# Substitutions in a nanobody against a DUF2007 domain-containing protein

The target was a DUF2007 domain-containing protein from Bacteroidota.

Target sequence: MSNWNSVFKTSIQHQAEIVKDVLLDNNIEAVLLNQKDSSYHFGSMEVKVEQSNVIKALKIIGDLDFS

Starting nanobody, numbered sequentially along the chain: EVQLVESGGGLVQPGGSLRLSCAASGFTFSDYFMSWVRQAPGKGLEWIGTIYGESITFYNPSLKSLVTISRDNSKNTLYLQMNSLRAEDTATYYCAADRVLVAPHEVGLLEYWGQGTTVTVSS

Every structure and every change in binding described here came from a computer model's predictions, not from measurement.

## I to Y at position 56

We began in the binder's CDR2 with I to Y at position 56, which was predicted to be harmful. The isoleucine had rested against the target's helical I55, whereas the tyrosine lay against the target's K59. Binder H105 also lost touch with target F66. A compact hydrophobic side chain may have suited I55 better, and the starting design remained the parent.

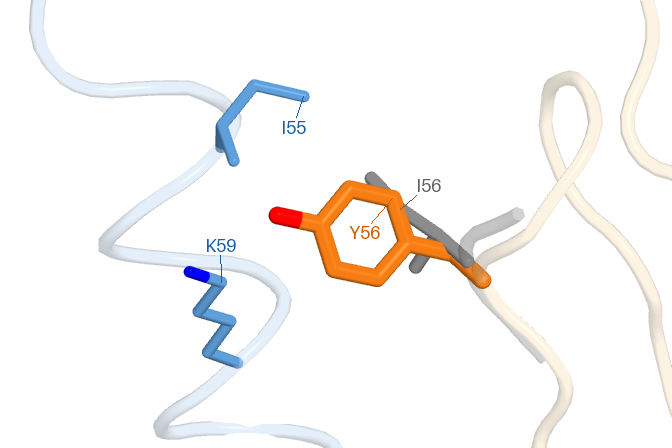
I to Y at position 56, with the old side chain in gray, the new one in orange, and target I55 and K59 in blue. Each close-up shows one of several predicted models, with close polar atoms joined by dashes; the discussion ignores those that don't recur across predictions.

## F to T at position 58 and L to V at position 101

Next came F to T at position 58 together with L to V at position 101, and predicted binding was far weaker. In the parent, binder F58 covered target L58 and G62, while binder L101, in CDR3, touched target F8 and L58. The model could not place this variant reliably. Both side chains shrank, plausibly giving up hydrophobic contact, but neither substitution could be blamed alone.

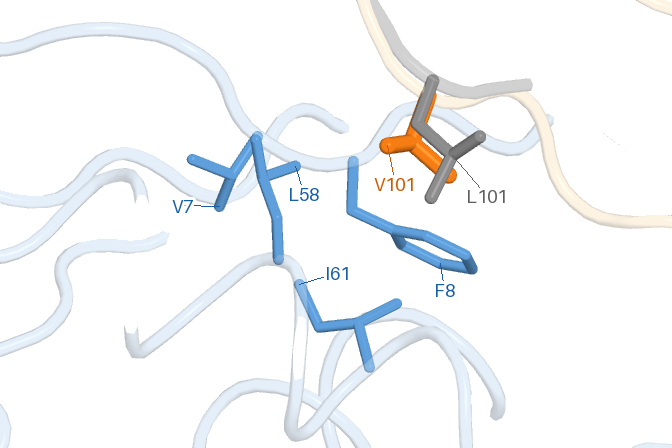
L to V at position 101, with target V7, F8, L58 and I61.

## F to Y at position 58

F to Y at position 58 was predicted to be harmless, with no real gain. The ring still lay on target G62, and a hydrogen bond to the backbone of target L58 replaced the packing against that residue. Glycine leaves an open patch on a helix, which either flat ring could apparently cover. The parent kept its phenylalanine.

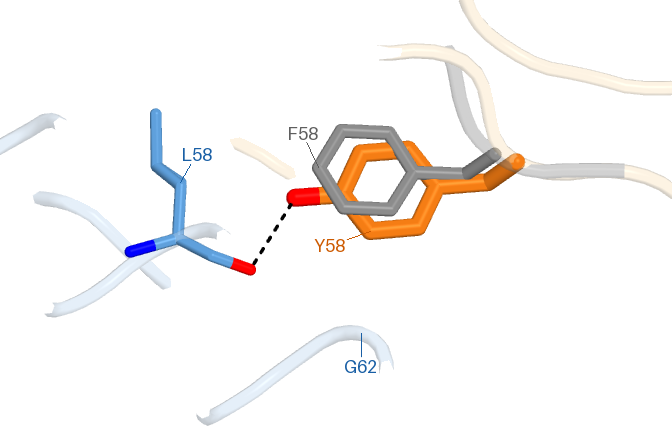
F to Y at position 58, beside target L58 and G62.

## F to R at position 58

With F to R at position 58, the binder was far less likely to bind, by the model. No dependable arrangement emerged, so we had only the old contacts to reason from. A flexible, charged arginine was probably a poor replacement for a ring lying across target L58 and G62.

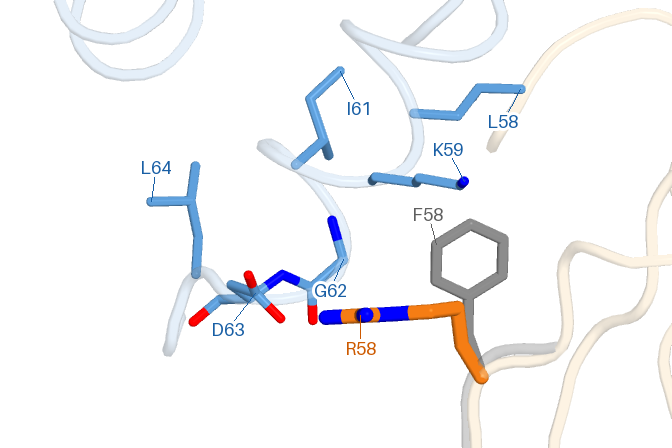
F to R at position 58, laid onto the parent's pose, near target L58, K59, G62 and D63.

## F to H at position 33 and V to Y at position 100

The following variant combined F to H at position 33 with V to Y at position 100, and the predicted effect was strongly negative. Binder F33, in CDR1, had touched target L58, and binder V100 had nestled against the target strand from S6 to K9. The model found no convincing complex. Added polarity at one site, added bulk at the other, or both could have been responsible.

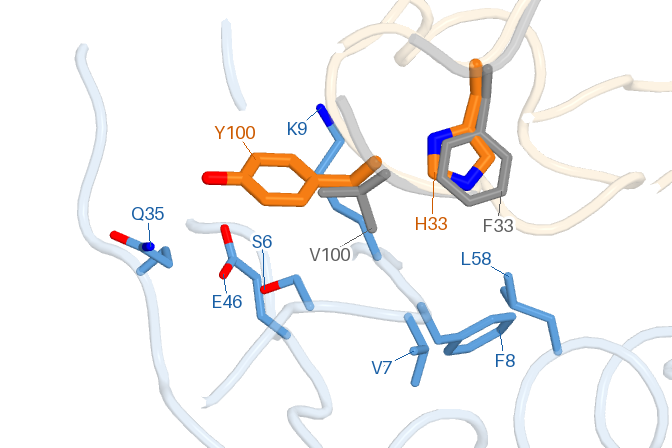
V to Y at position 100 and F to H at position 33, with target S6 through K9, Q35, E46 and L58.

## V to Y at position 100

On its own, V to Y at position 100 was also predicted to be very harmful. Again the binder's placement was uncertain, which suggested that a large ring did not fit where valine had met the strand. This substitution was thus sufficient for a large loss, leaving the effect of histidine at position 33 unknown.

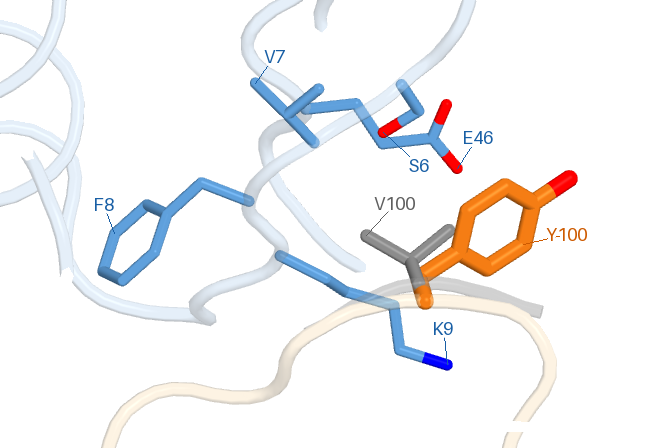
V to Y at position 100, with target S6 through K9 and E46.

## D to Y at position 98

D to Y at position 98 weakened predicted binding. The aspartate had formed a salt bridge with target K9, which a neutral tyrosine could not reproduce. Losing that charge pair was a likely cause, although the modelled complex was too uncertain to show what the tyrosine did instead.

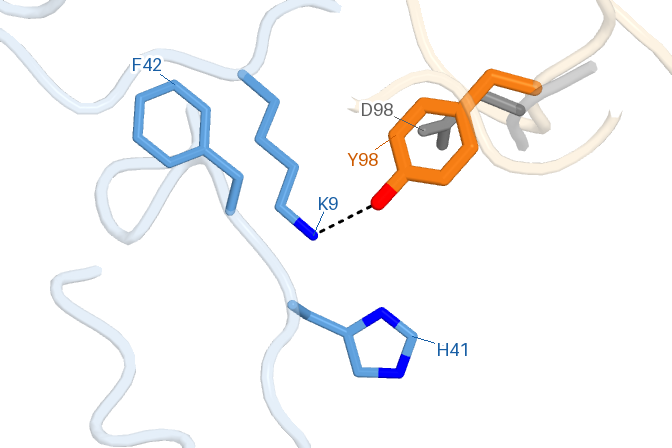
D to Y at position 98, with target K9, H41 and F42.

## L to F at position 101

L to F at position 101 made predicted binding far stronger. Like leucine, the phenylalanine touched target F8 and formed a backbone-to-backbone hydrogen bond with target K9. But its ring reached target I61 and F66 in place of L58, and the neighboring binder V102 came against K9. The larger ring seemed to fill the hydrophobic space between strand and helix more completely. This variant became the parent.

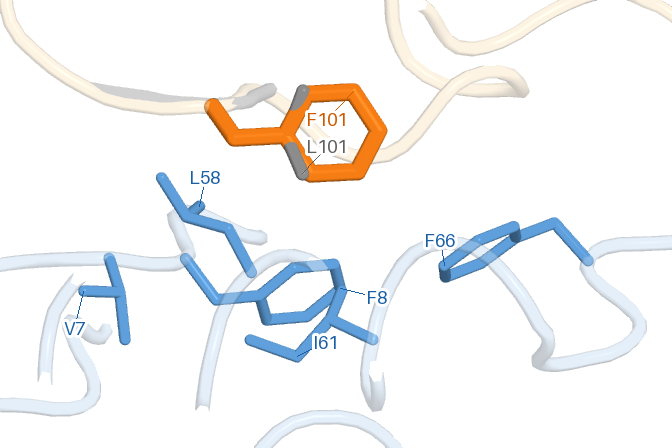
L to F at position 101, among target V7, F8, L58, I61 and F66.

## H to S at position 105

H to S at position 105 left predicted binding about where it was. In the new parent, the histidine had made a hydrogen bond to the backbone of target F66, while the serine made one to target Q15. Binder Y52 also drifted from target I55. One polar contact apparently stood in for another, and the parent was unchanged.

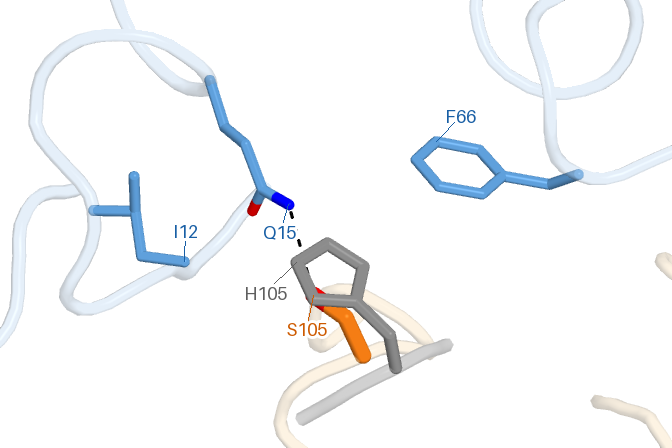
H to S at position 105, with target I12, Q15 and F66.

## A to L at position 103

For A to L at position 103, the predicted effect was sharply negative. The alanine had sat against target F8, its backbone hydrogen-bonded to that of target K9. With leucine, the model no longer settled on a trustworthy arrangement. Where two backbones came so close, there was probably little room for a bulky, branched side chain.

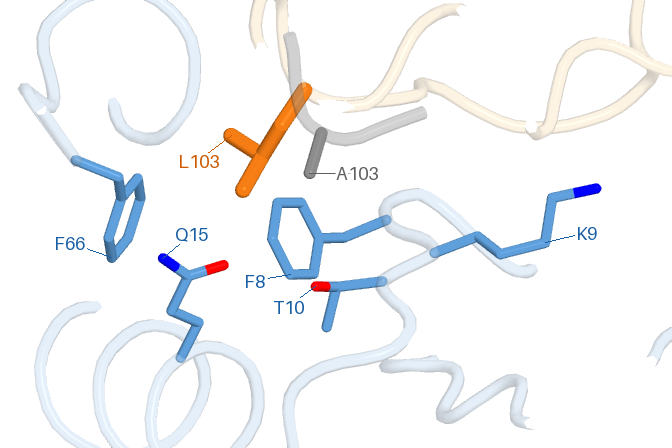
A to L at position 103, with target F8, K9, T10, Q15 and F66.

## H to S at position 105 and E to D at position 106

H to S at position 105 then returned alongside E to D at position 106, and the pair was predicted to be helpful. The serine now hydrogen-bonded to both target Q15 and the backbone of target F66. The aspartate kept the glutamate's hydrogen bonds to target S11, but gave up its bond to T10 and its packing along T10 to I12. Meanwhile, binder L109 gained contact with target K9 and S11.

Because serine alone had changed little, the gain seemed to need the aspartate, either by itself or in partnership. Both substitutions were carried forward.

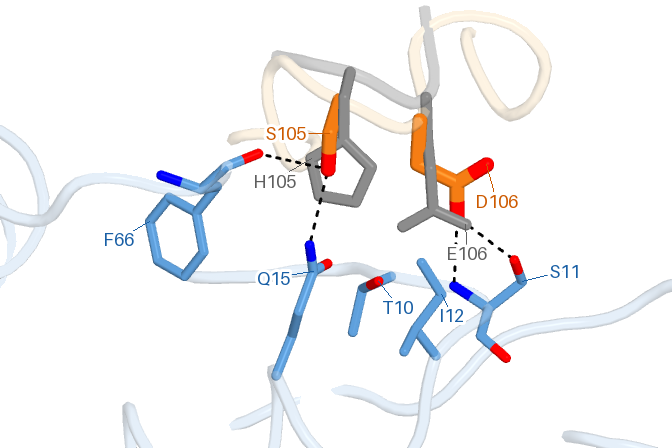
E to D at position 106 and H to S at position 105, with target T10, S11, I12, Q15 and F66.

## V to Q at position 102

V to Q at position 102 gave a variant less likely to bind, by the model. The glutamine kept valine's contact with target K9 and added a hydrogen bond to its backbone, and binder D106 gained one to target T10. However, binder L109 came away from target K9, T10 and S11. The new hydrogen bonds may not have repaid the packing lost farther along the loop.

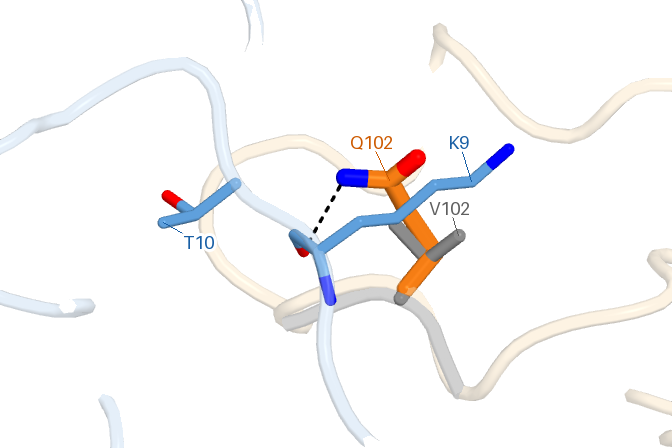
V to Q at position 102, beside target K9 and T10.

## A to Q at position 103

A to Q at position 103 was predicted to be harmful. The glutamine preserved alanine's contacts with target F8, K9 and T10, reached target Q15 and F66, and hydrogen-bonded to T10. Binder S105, though, lost its bond to Q15. The contacts alone did not clearly explain the loss, but together with the leucine result, it suggested that this position favored a small residue.

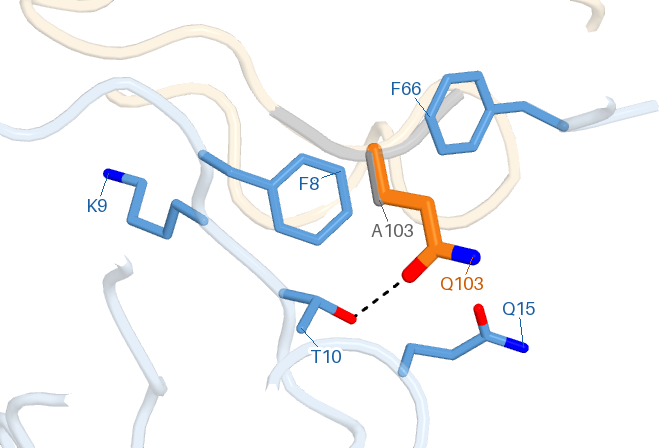
A to Q at position 103, with target F8, K9, T10, Q15 and F66.

## V to T at position 100

V to T at position 100 had a positive predicted effect. Valine had simply leaned on the target strand. Threonine, nearly the same shape but carrying a hydroxyl, stayed against target S6 and K9 while hydrogen-bonding to the S6 side chain and the backbone of S6, V7 and F8. It apparently satisfied the strand's polar groups without tyrosine's bulk, and this variant became the parent.

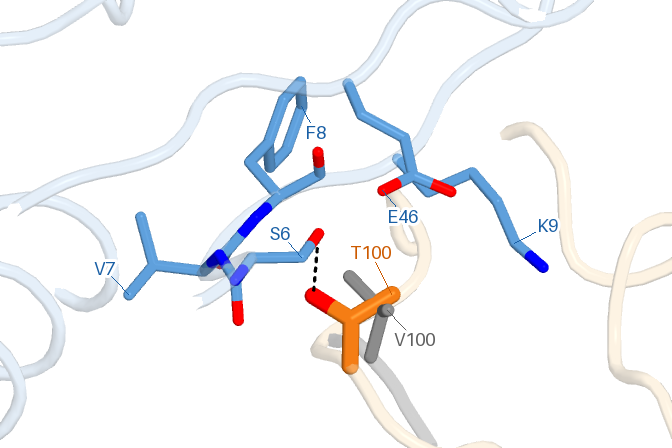
V to T at position 100, with target S6 through K9 and E46.

## D to Q at position 106

D to Q at position 106 made little difference to predicted binding. The glutamine retained the hydrogen bonds to the side chain and backbone of target S11, and added packing against target T10 and I12. So neither a negative charge nor a short side chain seemed essential here, and neither offered a simple explanation for the earlier gain with aspartate. The parent kept D106.

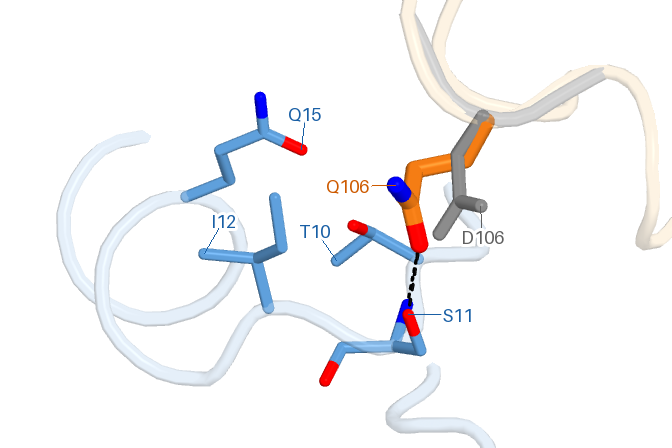
D to Q at position 106, with target T10, S11, I12 and Q15.

## T to V at position 100 and F to L at position 101

T to V at position 100 and F to L at position 101 restored two starting residues, and predicted binding was weaker. The valine lacked threonine's hydrogen bonds to the strand. The leuc­ine held its backbone bond to target K9 but touched target L58 instead of F8 and I61, and binder V102 lost contact with K9. This agreed with the earlier single substitutions, without showing how the loss was divided, and the parent stayed as it was.

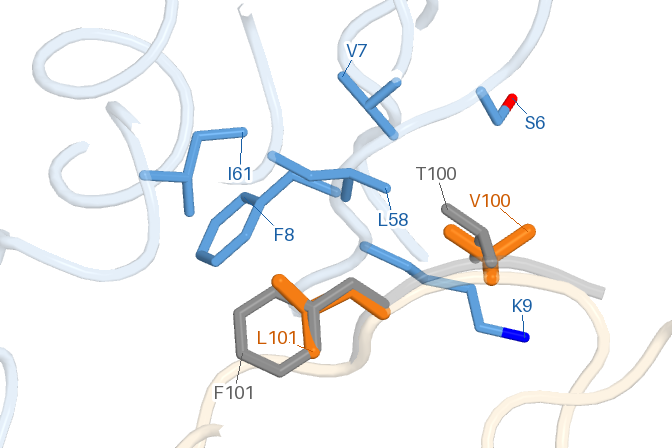
T to V at position 100 and F to L at position 101, with target S6 through K9, L58 and I61.

## The resulting design and what the target favored

The best design carried V to T at position 100, L to F at position 101, H to S at position 105 and E to D at position 106. Its predicted binding was far stronger than the starting design's, and its interface was modelled with confidence.

Final sequence: EVQLVESGGGLVQPGGSLRLSCAASGFTFSDYFMSWVRQAPGKGLEWIGTIYGESITFYNPSLKSLVTISRDNSKNTLYLQMNSLRAEDTATYYCAADRTFVAPSDVGLLEYWGQGTTVTVSS

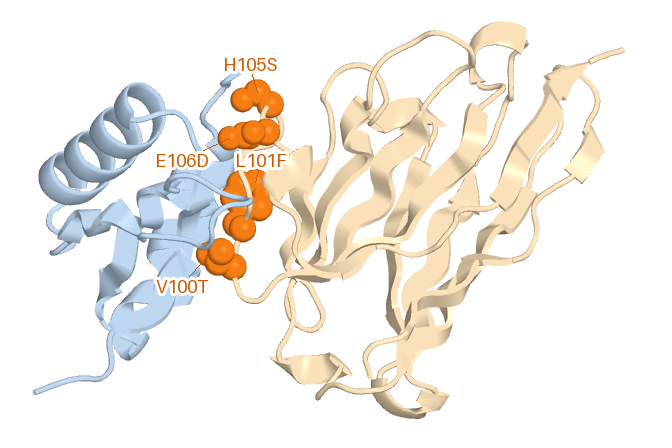
The whole final complex, with the target in pale blue, the binder in pale orange and the substituted side chains as orange spheres.

So what did this target want from a binder? The predictions favored a CDR3 lying closely along the target strand, with the backbones of binder positions 101 and 103 bonded to target K9 and an acidic D98 pairing with that lysine's charge. Within the loop, they favored a small, hydroxyl-bearing threonine at 100, an aromatic phenylalanine at 101, valine at 102 and alanine at 103. Polar residues at binder positions 105 and 106 met target Q15 and S11, with serine at the first and either aspartate or glutamine at the second. Against the target helix, the favored surface was hydrophobic, made of binder F33, Y52, I56 and an aromatic ring at 58.

The predictions argued against bulk at binder positions 100 and 103, arginine at 58, and tyrosine at 56 or 98. They also disfavored glutamine at 102 or 103, where extra hydrogen bonds came with lost contacts elsewhere in the loop.